The surface that the binder covered on this target, an ADP-ribose pyrophosphatase from an Elusimicrobiota bacterium, was a stretch of largely hydrophobic strands bordered by loops and short helical segments. All structures here were computer models, and every binding outcome was a prediction drawn from them, never a measurement.

The target sequence, possibly one domain of the protein: MSLTPGLAAGNWPERFSVRAYGLLLRDGKALMARSRFKGKTFVNFPGGGVEVGEAPVEALKREFREETGVEASVGPLIYASHGLHVSGQVPLQLVSLFWEVTVAGEPRLEGNGDDVVHNFWCALADAPRLEMFSADLEFLEWRLRHG

The starting design, a 68-residue minibinder: MTLKEQIEALKSNPEVSETLKREVRWVEAIARDILENGGPLGEELAARVLEYMIRQIKATVEWKRRNQ

The binder laid its second and third helices across this surface. At one end sat the target's W12, E14 and F16, in the middle V18, H82 and V95, and at the other end P56, L77 and I78. Every swap was made in the binder.

## Design 1: position 57

Swapping I to R at position 57 was predicted to impair binding severely. The isoleucine, on the third helix, had rested against target F16, and with arginine the model could not place the binder reliably. A charged group was probably a poor neighbor for that ring.

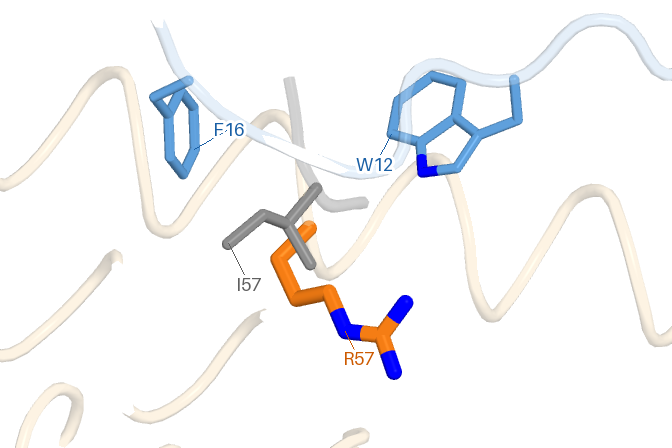
I to R at position 57 near target W12 and F16, with the old side chain gray, the new one orange and target residues blue. Here and below, any dashes link polar atoms that lie close in one sampled model; a bond that most other predictions lack is treated as absent in the text.

## Design 2: position 23

With E to K at position 23, the design badly underperformed in silico. From the second helix, the glutamate had touched target R15 and F16 and hydrogen-bonded to the F16 backbone. Lysine cannot accept such a bond and would bring positive charge near R15, which may explain why no dependable complex emerged.

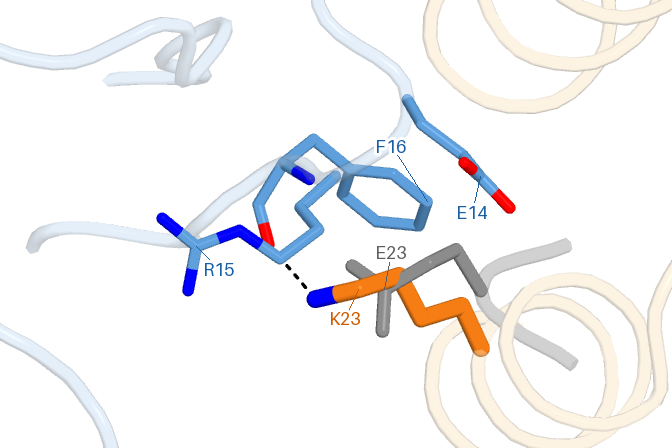
E to K at position 23, with target E14, R15 and F16.

## Design 3: positions 53 and 67

M to F at position 53, together with N to D at position 67, was predicted to be highly damaging. The methionine had leaned on target F16, while the asparagine had no consistent partner. A rigid ring might have crowded F16, but the binder's placement became uncertain and neither swap was tested alone.

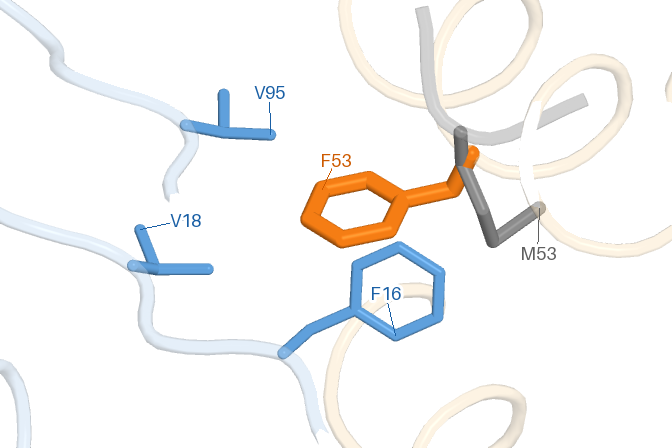
M to F at position 53, with target F16, V18 and V95.

## Design 4: positions 17 and 30

This design combined S to Y at position 17 with I to G at position 30 and was far inferior by the score. The loop serine had hydrogen-bonded to target E14, and the isoleucine had covered target V18 and P56. No convincing arrangement remained. Glycine offers no side chain and loosens helices, though the bulky tyrosine could also have contributed.

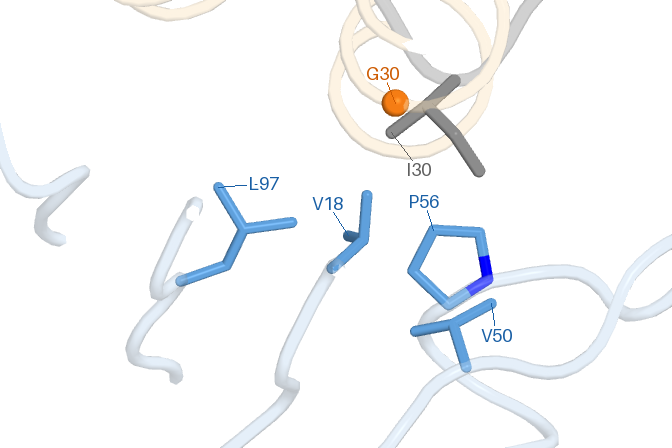
I to G at position 30, overlaid on the earlier design's pose, with target V18, V50, P56 and L97.

## Design 5: positions 26 and 60

W to M at position 26 and T to Y at position 60 were together predicted to impair binding. The tryptophan had lain against target V18, whereas methionine only grazed F16. Tyrosine kept threonine's contact with target W12 but hydrogen-bonded to E14 instead of Q93, and binder K64 lost its salt bridge to E14. Modest packing gains elsewhere apparently did not compensate.

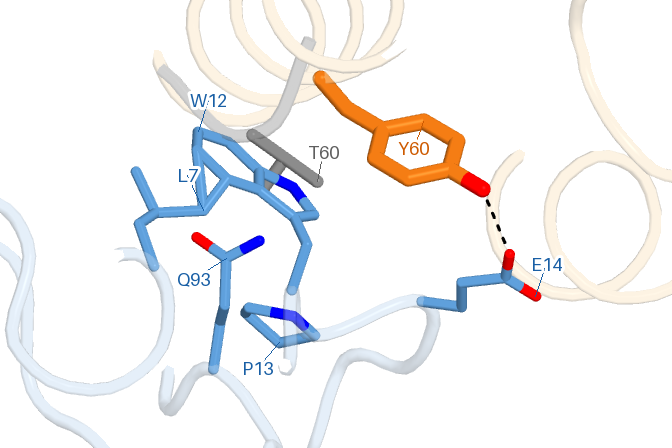
T to Y at position 60, with target W12, E14 and Q93.

## Design 6: positions 23 and 26

Pairing E to R at position 23 with W to M at position 26 underperformed by a wide margin in silico, leaving no trustworthy pose. Arginine, like lysine, put a positive charge where glutamate had met target R15 and the F16 backbone. That suggested the same mismatch, although the tryptophan over target V18 was also gone.

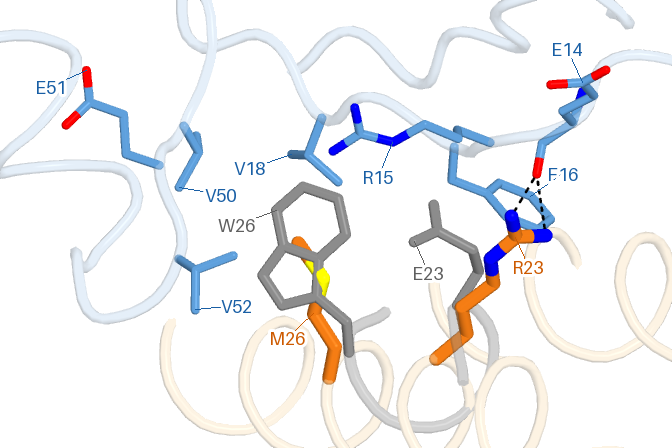
E to R at position 23 and W to M at position 26, with target R15, F16 and V18.

## Design 7: positions 27 and 52

Next came V to Y at position 27 and Y to Q at position 52, predicted to be very damaging. The valine had touched target F16. The original tyrosine had spanned target H82, G83, L94 and V95, hydrogen-bonding to the backbone of H85 and L94. Without a reliable complex, crowding at 27 could not be distinguished from lost contacts at 52.

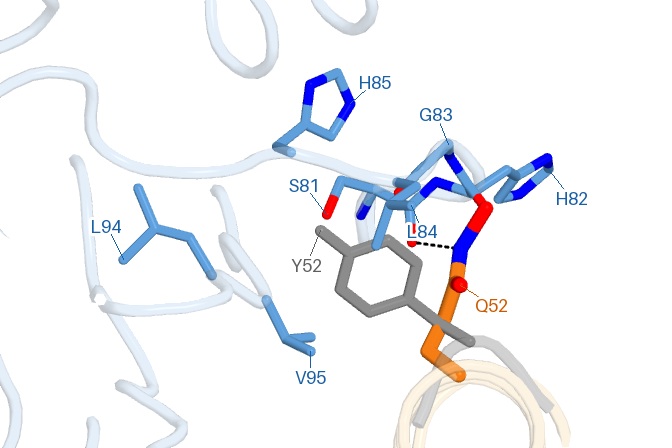
Y to Q at position 52, with target H82, G83, H85, L94 and V95.

## Design 8: position 41

Swapping L to R at position 41 was predicted to improve binding, and this became the best design so far. Leucine, early in the third helix, had simply packed against target I78. Arginine hydrogen-bonded to the I78 backbone and lay against target W142, while binder G38 gained a backbone hydrogen bond with target L77. A long side chain with a hydrogen-donating tip seemed well suited to exposed backbone beside an aromatic ring.

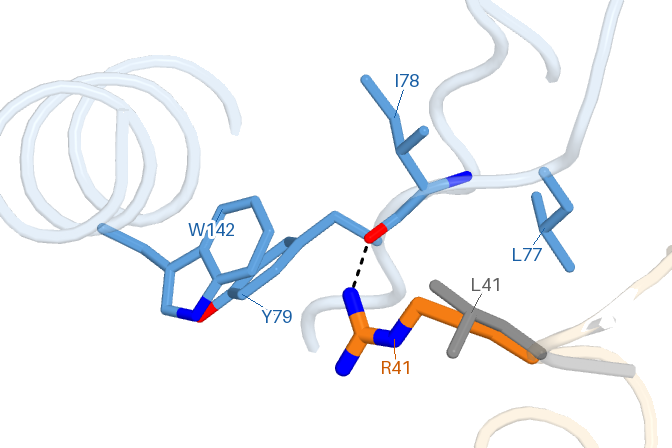
L to R at position 41, with target L77, I78 and W142.

## Design 9: positions 33 and 64

D to I at position 33 plus K to E at position 64 was greatly inferior by the score to the best design so far. The aspartate had touched target P56, and the lysine had formed a salt bridge with target E14. Turning that attraction into repulsion was a plausible cause, but both swaps came together and the resulting pose was unreliable.

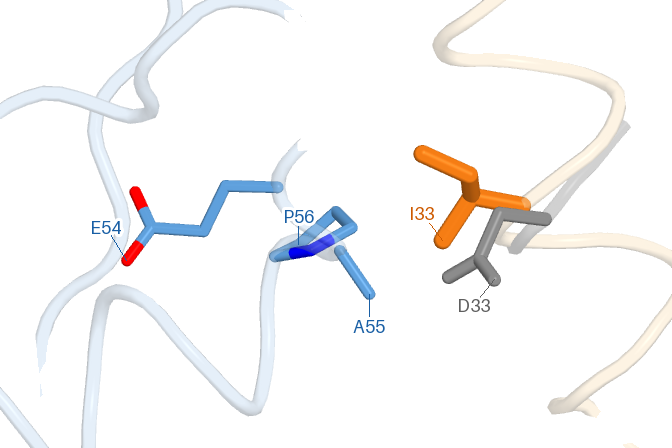
D to I at position 33, overlaid on the earlier design's pose, with target E54, A55 and P56.

## Design 10: position 48

R to L at position 48 was predicted to be tolerated, with essentially no change, and was not kept. Arginine had hydrogen-bonded to target H82 and the A80 backbone, while leucine merely brushed H82. Those bonds may have been worth little, or been offset by a new one between binder Q56 and target Q93.

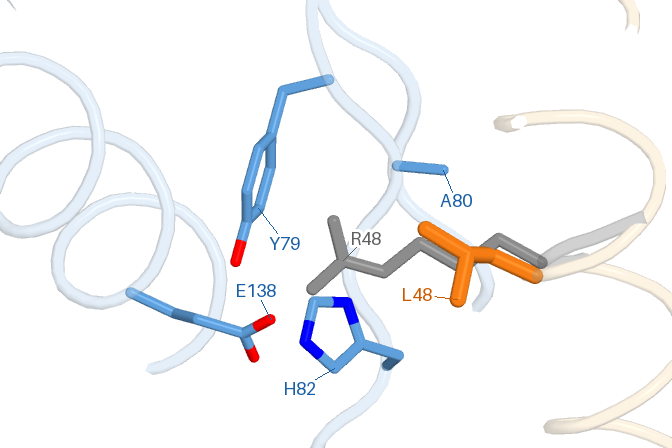
R to L at position 48, with target A80 and H82.

## Design 11: positions 20 and 60

With L to Q at position 20 and T to S at position 60, the design outperformed the best design so far in silico and replaced it. Glutamine stayed against target E14, perhaps a more comfortable place for a polar group than for leucine. Serine still touched target W12 but lost threonine's hydrogen bond to it. Binder Y52 traded its bond to the target's L94 backbone for one to Q93. Neither swap could be credited alone.

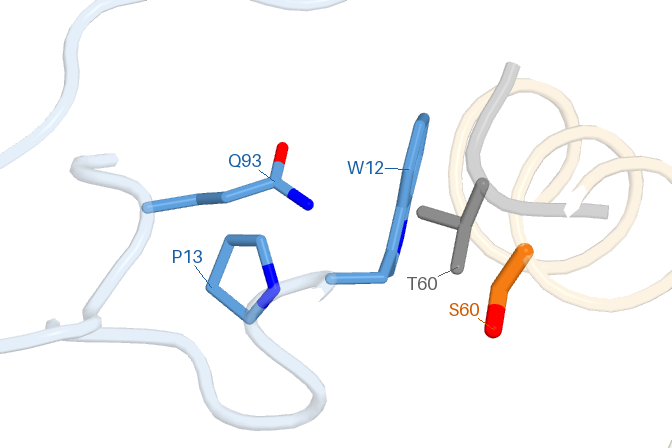
T to S at position 60, with target W12, P13 and Q93.

## Design 12: position 52

Y to S at position 52 came out about level by the score and was not adopted. Tyrosine had contacted target F16, H82 and V95 and hydrogen-bonded to Q93, whereas serine scarcely reached S81, H82 and G83. New packing by binder W26 and Q56 may have compensated. In hindsight, this raised suspicion of the tyrosine at position 27 in design 7.

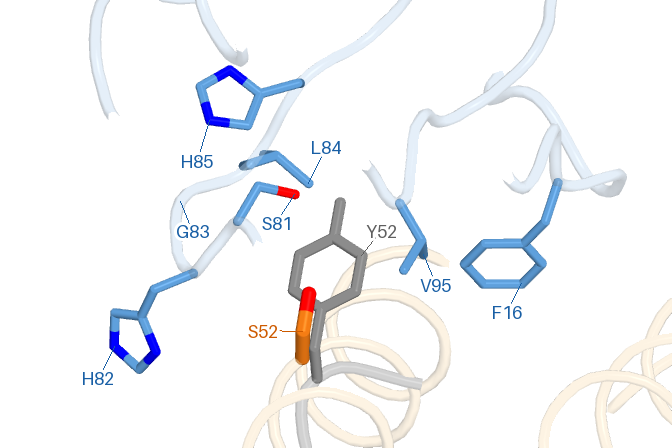
Y to S at position 52, with target F16, S81, H82, G83 and V95.

## Design 13: positions 20 and 45

Q to R at position 20, alongside L to Y at position 45, was predicted to impair binding sharply. Arginine still touched target E14. Tyrosine kept leucine's contacts with target L77 through A80 and added a hydrogen bond to the I78 backbone. However, binder S17, T19 and V27 lost their contacts with target E14, R15 and F16 respectively, suggesting that the binder had shifted.

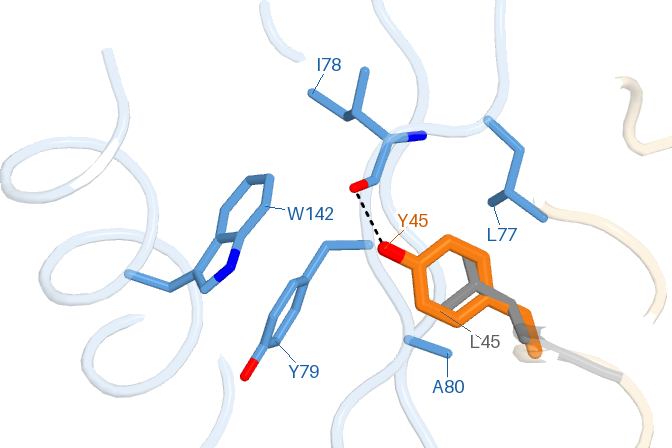
L to Y at position 45, with target L77, I78, Y79 and A80.

## Design 14: positions 20 and 30

Combining Q to R at position 20 with I to V at position 30 underperformed in silico. This time arginine touched target F16 as well as E14 and hydrogen-bonded to Q93 and the P13 backbone, while binder Y52 lost its bond to Q93. The shorter valine kept target V18 but no longer reached P56. Either competition for Q93 or thinner packing could have been responsible.

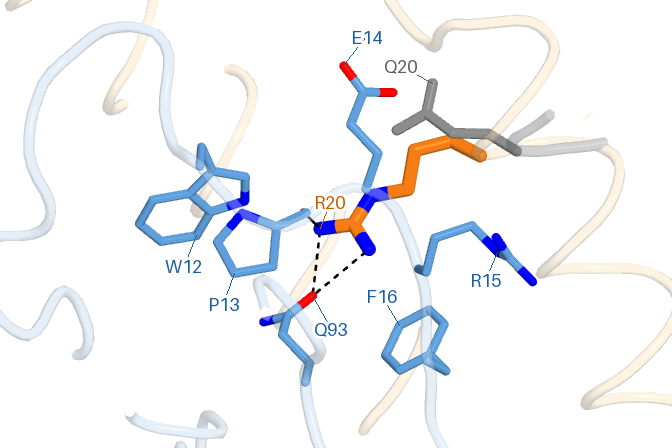
Q to R at position 20, with target P13, E14, F16 and Q93.

## Design 15: positions 20 and 33

Q to N at position 20 and D to E at position 33 gave a design far inferior by the score. Asparagine stayed against target E14 and added a hydrogen bond to its backbone, while glutamate touched target P56 as aspartate had. The contacts did not explain so large a drop.

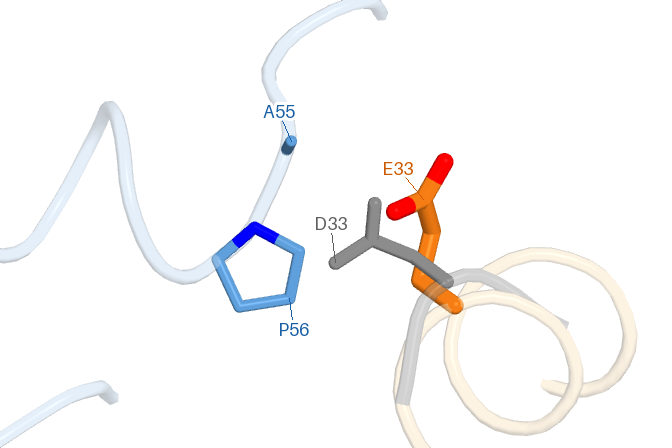
D to E at position 33, with target A55 and P56.

## Design 16: positions 27 and 48

V to L at position 27 with R to D at position 48 was predicted to be advantageous, and both were carried forward. Leucine kept valine's contact with target F16, possibly filling the space more snugly. Aspartate gave up arginine's hold on target A80 but hydrogen-bonded to H82. Binder Y52 moved its hydrogen bond from target Q93 to the G83 backbone, and binder L45 lost some packing. The gain belonged to the pair.

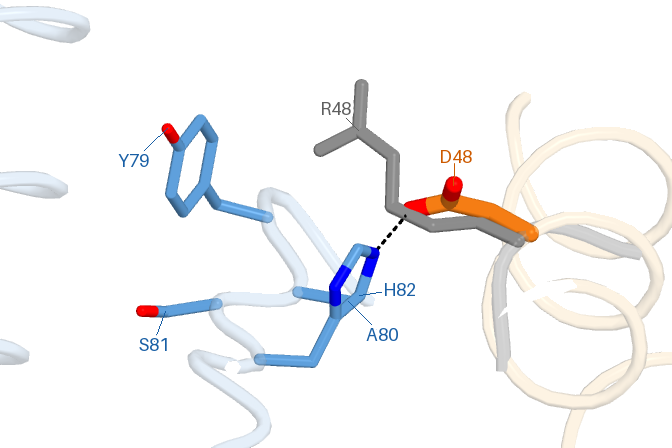
R to D at position 48, with target A80, S81 and H82.

## Design 17: position 48

D to N at position 48 was predicted to be tolerated, with no clear change, so the aspartate stayed. Asparagine lost the hydrogen bond to target H82 and hardly touched it, while binder L45 and I57 regained contact with target I78 and F16. Again, a bond from this position seemed dispensable.

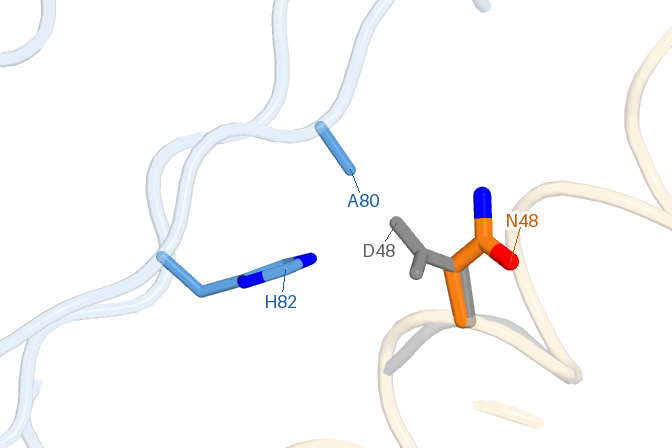
D to N at position 48, with target A80 and H82.

## What the predictions favored

Design 16 was the best overall, far superior to the start by the score and with a confidently modeled interface. It carried Q20, L27, R41, D48 and S60.

Its sequence: MTLKEQIEALKSNPEVSETQKREVRWLEAIARDILENGGPRGEELAADVLEYMIRQIKASVEWKRRNQ

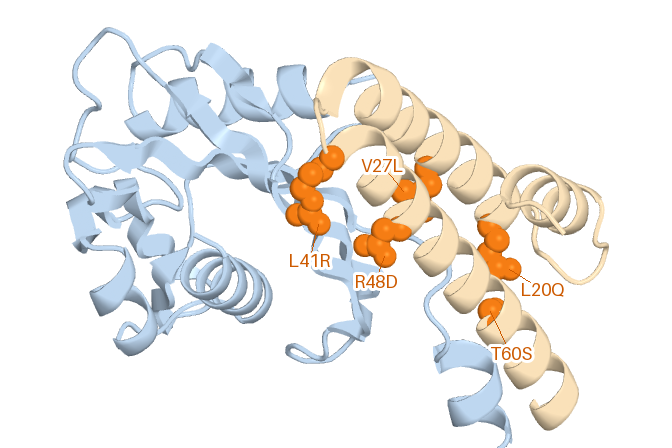
The whole final complex, with the target pale blue, the binder pale orange and the side chains that differ from the start as orange spheres.

The predictions favored hydrophobic side chains around target F16, namely binder L27, M53 and I57, with W26 and I30 over target V18, and I34, L45 and V49 along the neighboring strands. They favored polar partners for exposed backbone: binder E23 at target F16, and binder R41 at target I78 beside W142, the only gain traced to a single swap. Near target W12 and E14, the preferred set was binder S17, Q20, a small S60 and a positive K64. Positions 48 and 52 tolerated substitution despite their many contacts.

The clearest things to avoid were positive charges at binder positions 23 and 57. Evidence from paired swaps also argued, less firmly, against new aromatic rings at 27, 45, 53 or 60, smaller residues at 26 or 30, and an acid at 64. Extra hydrogen bonds alone did not ensure better predicted binding.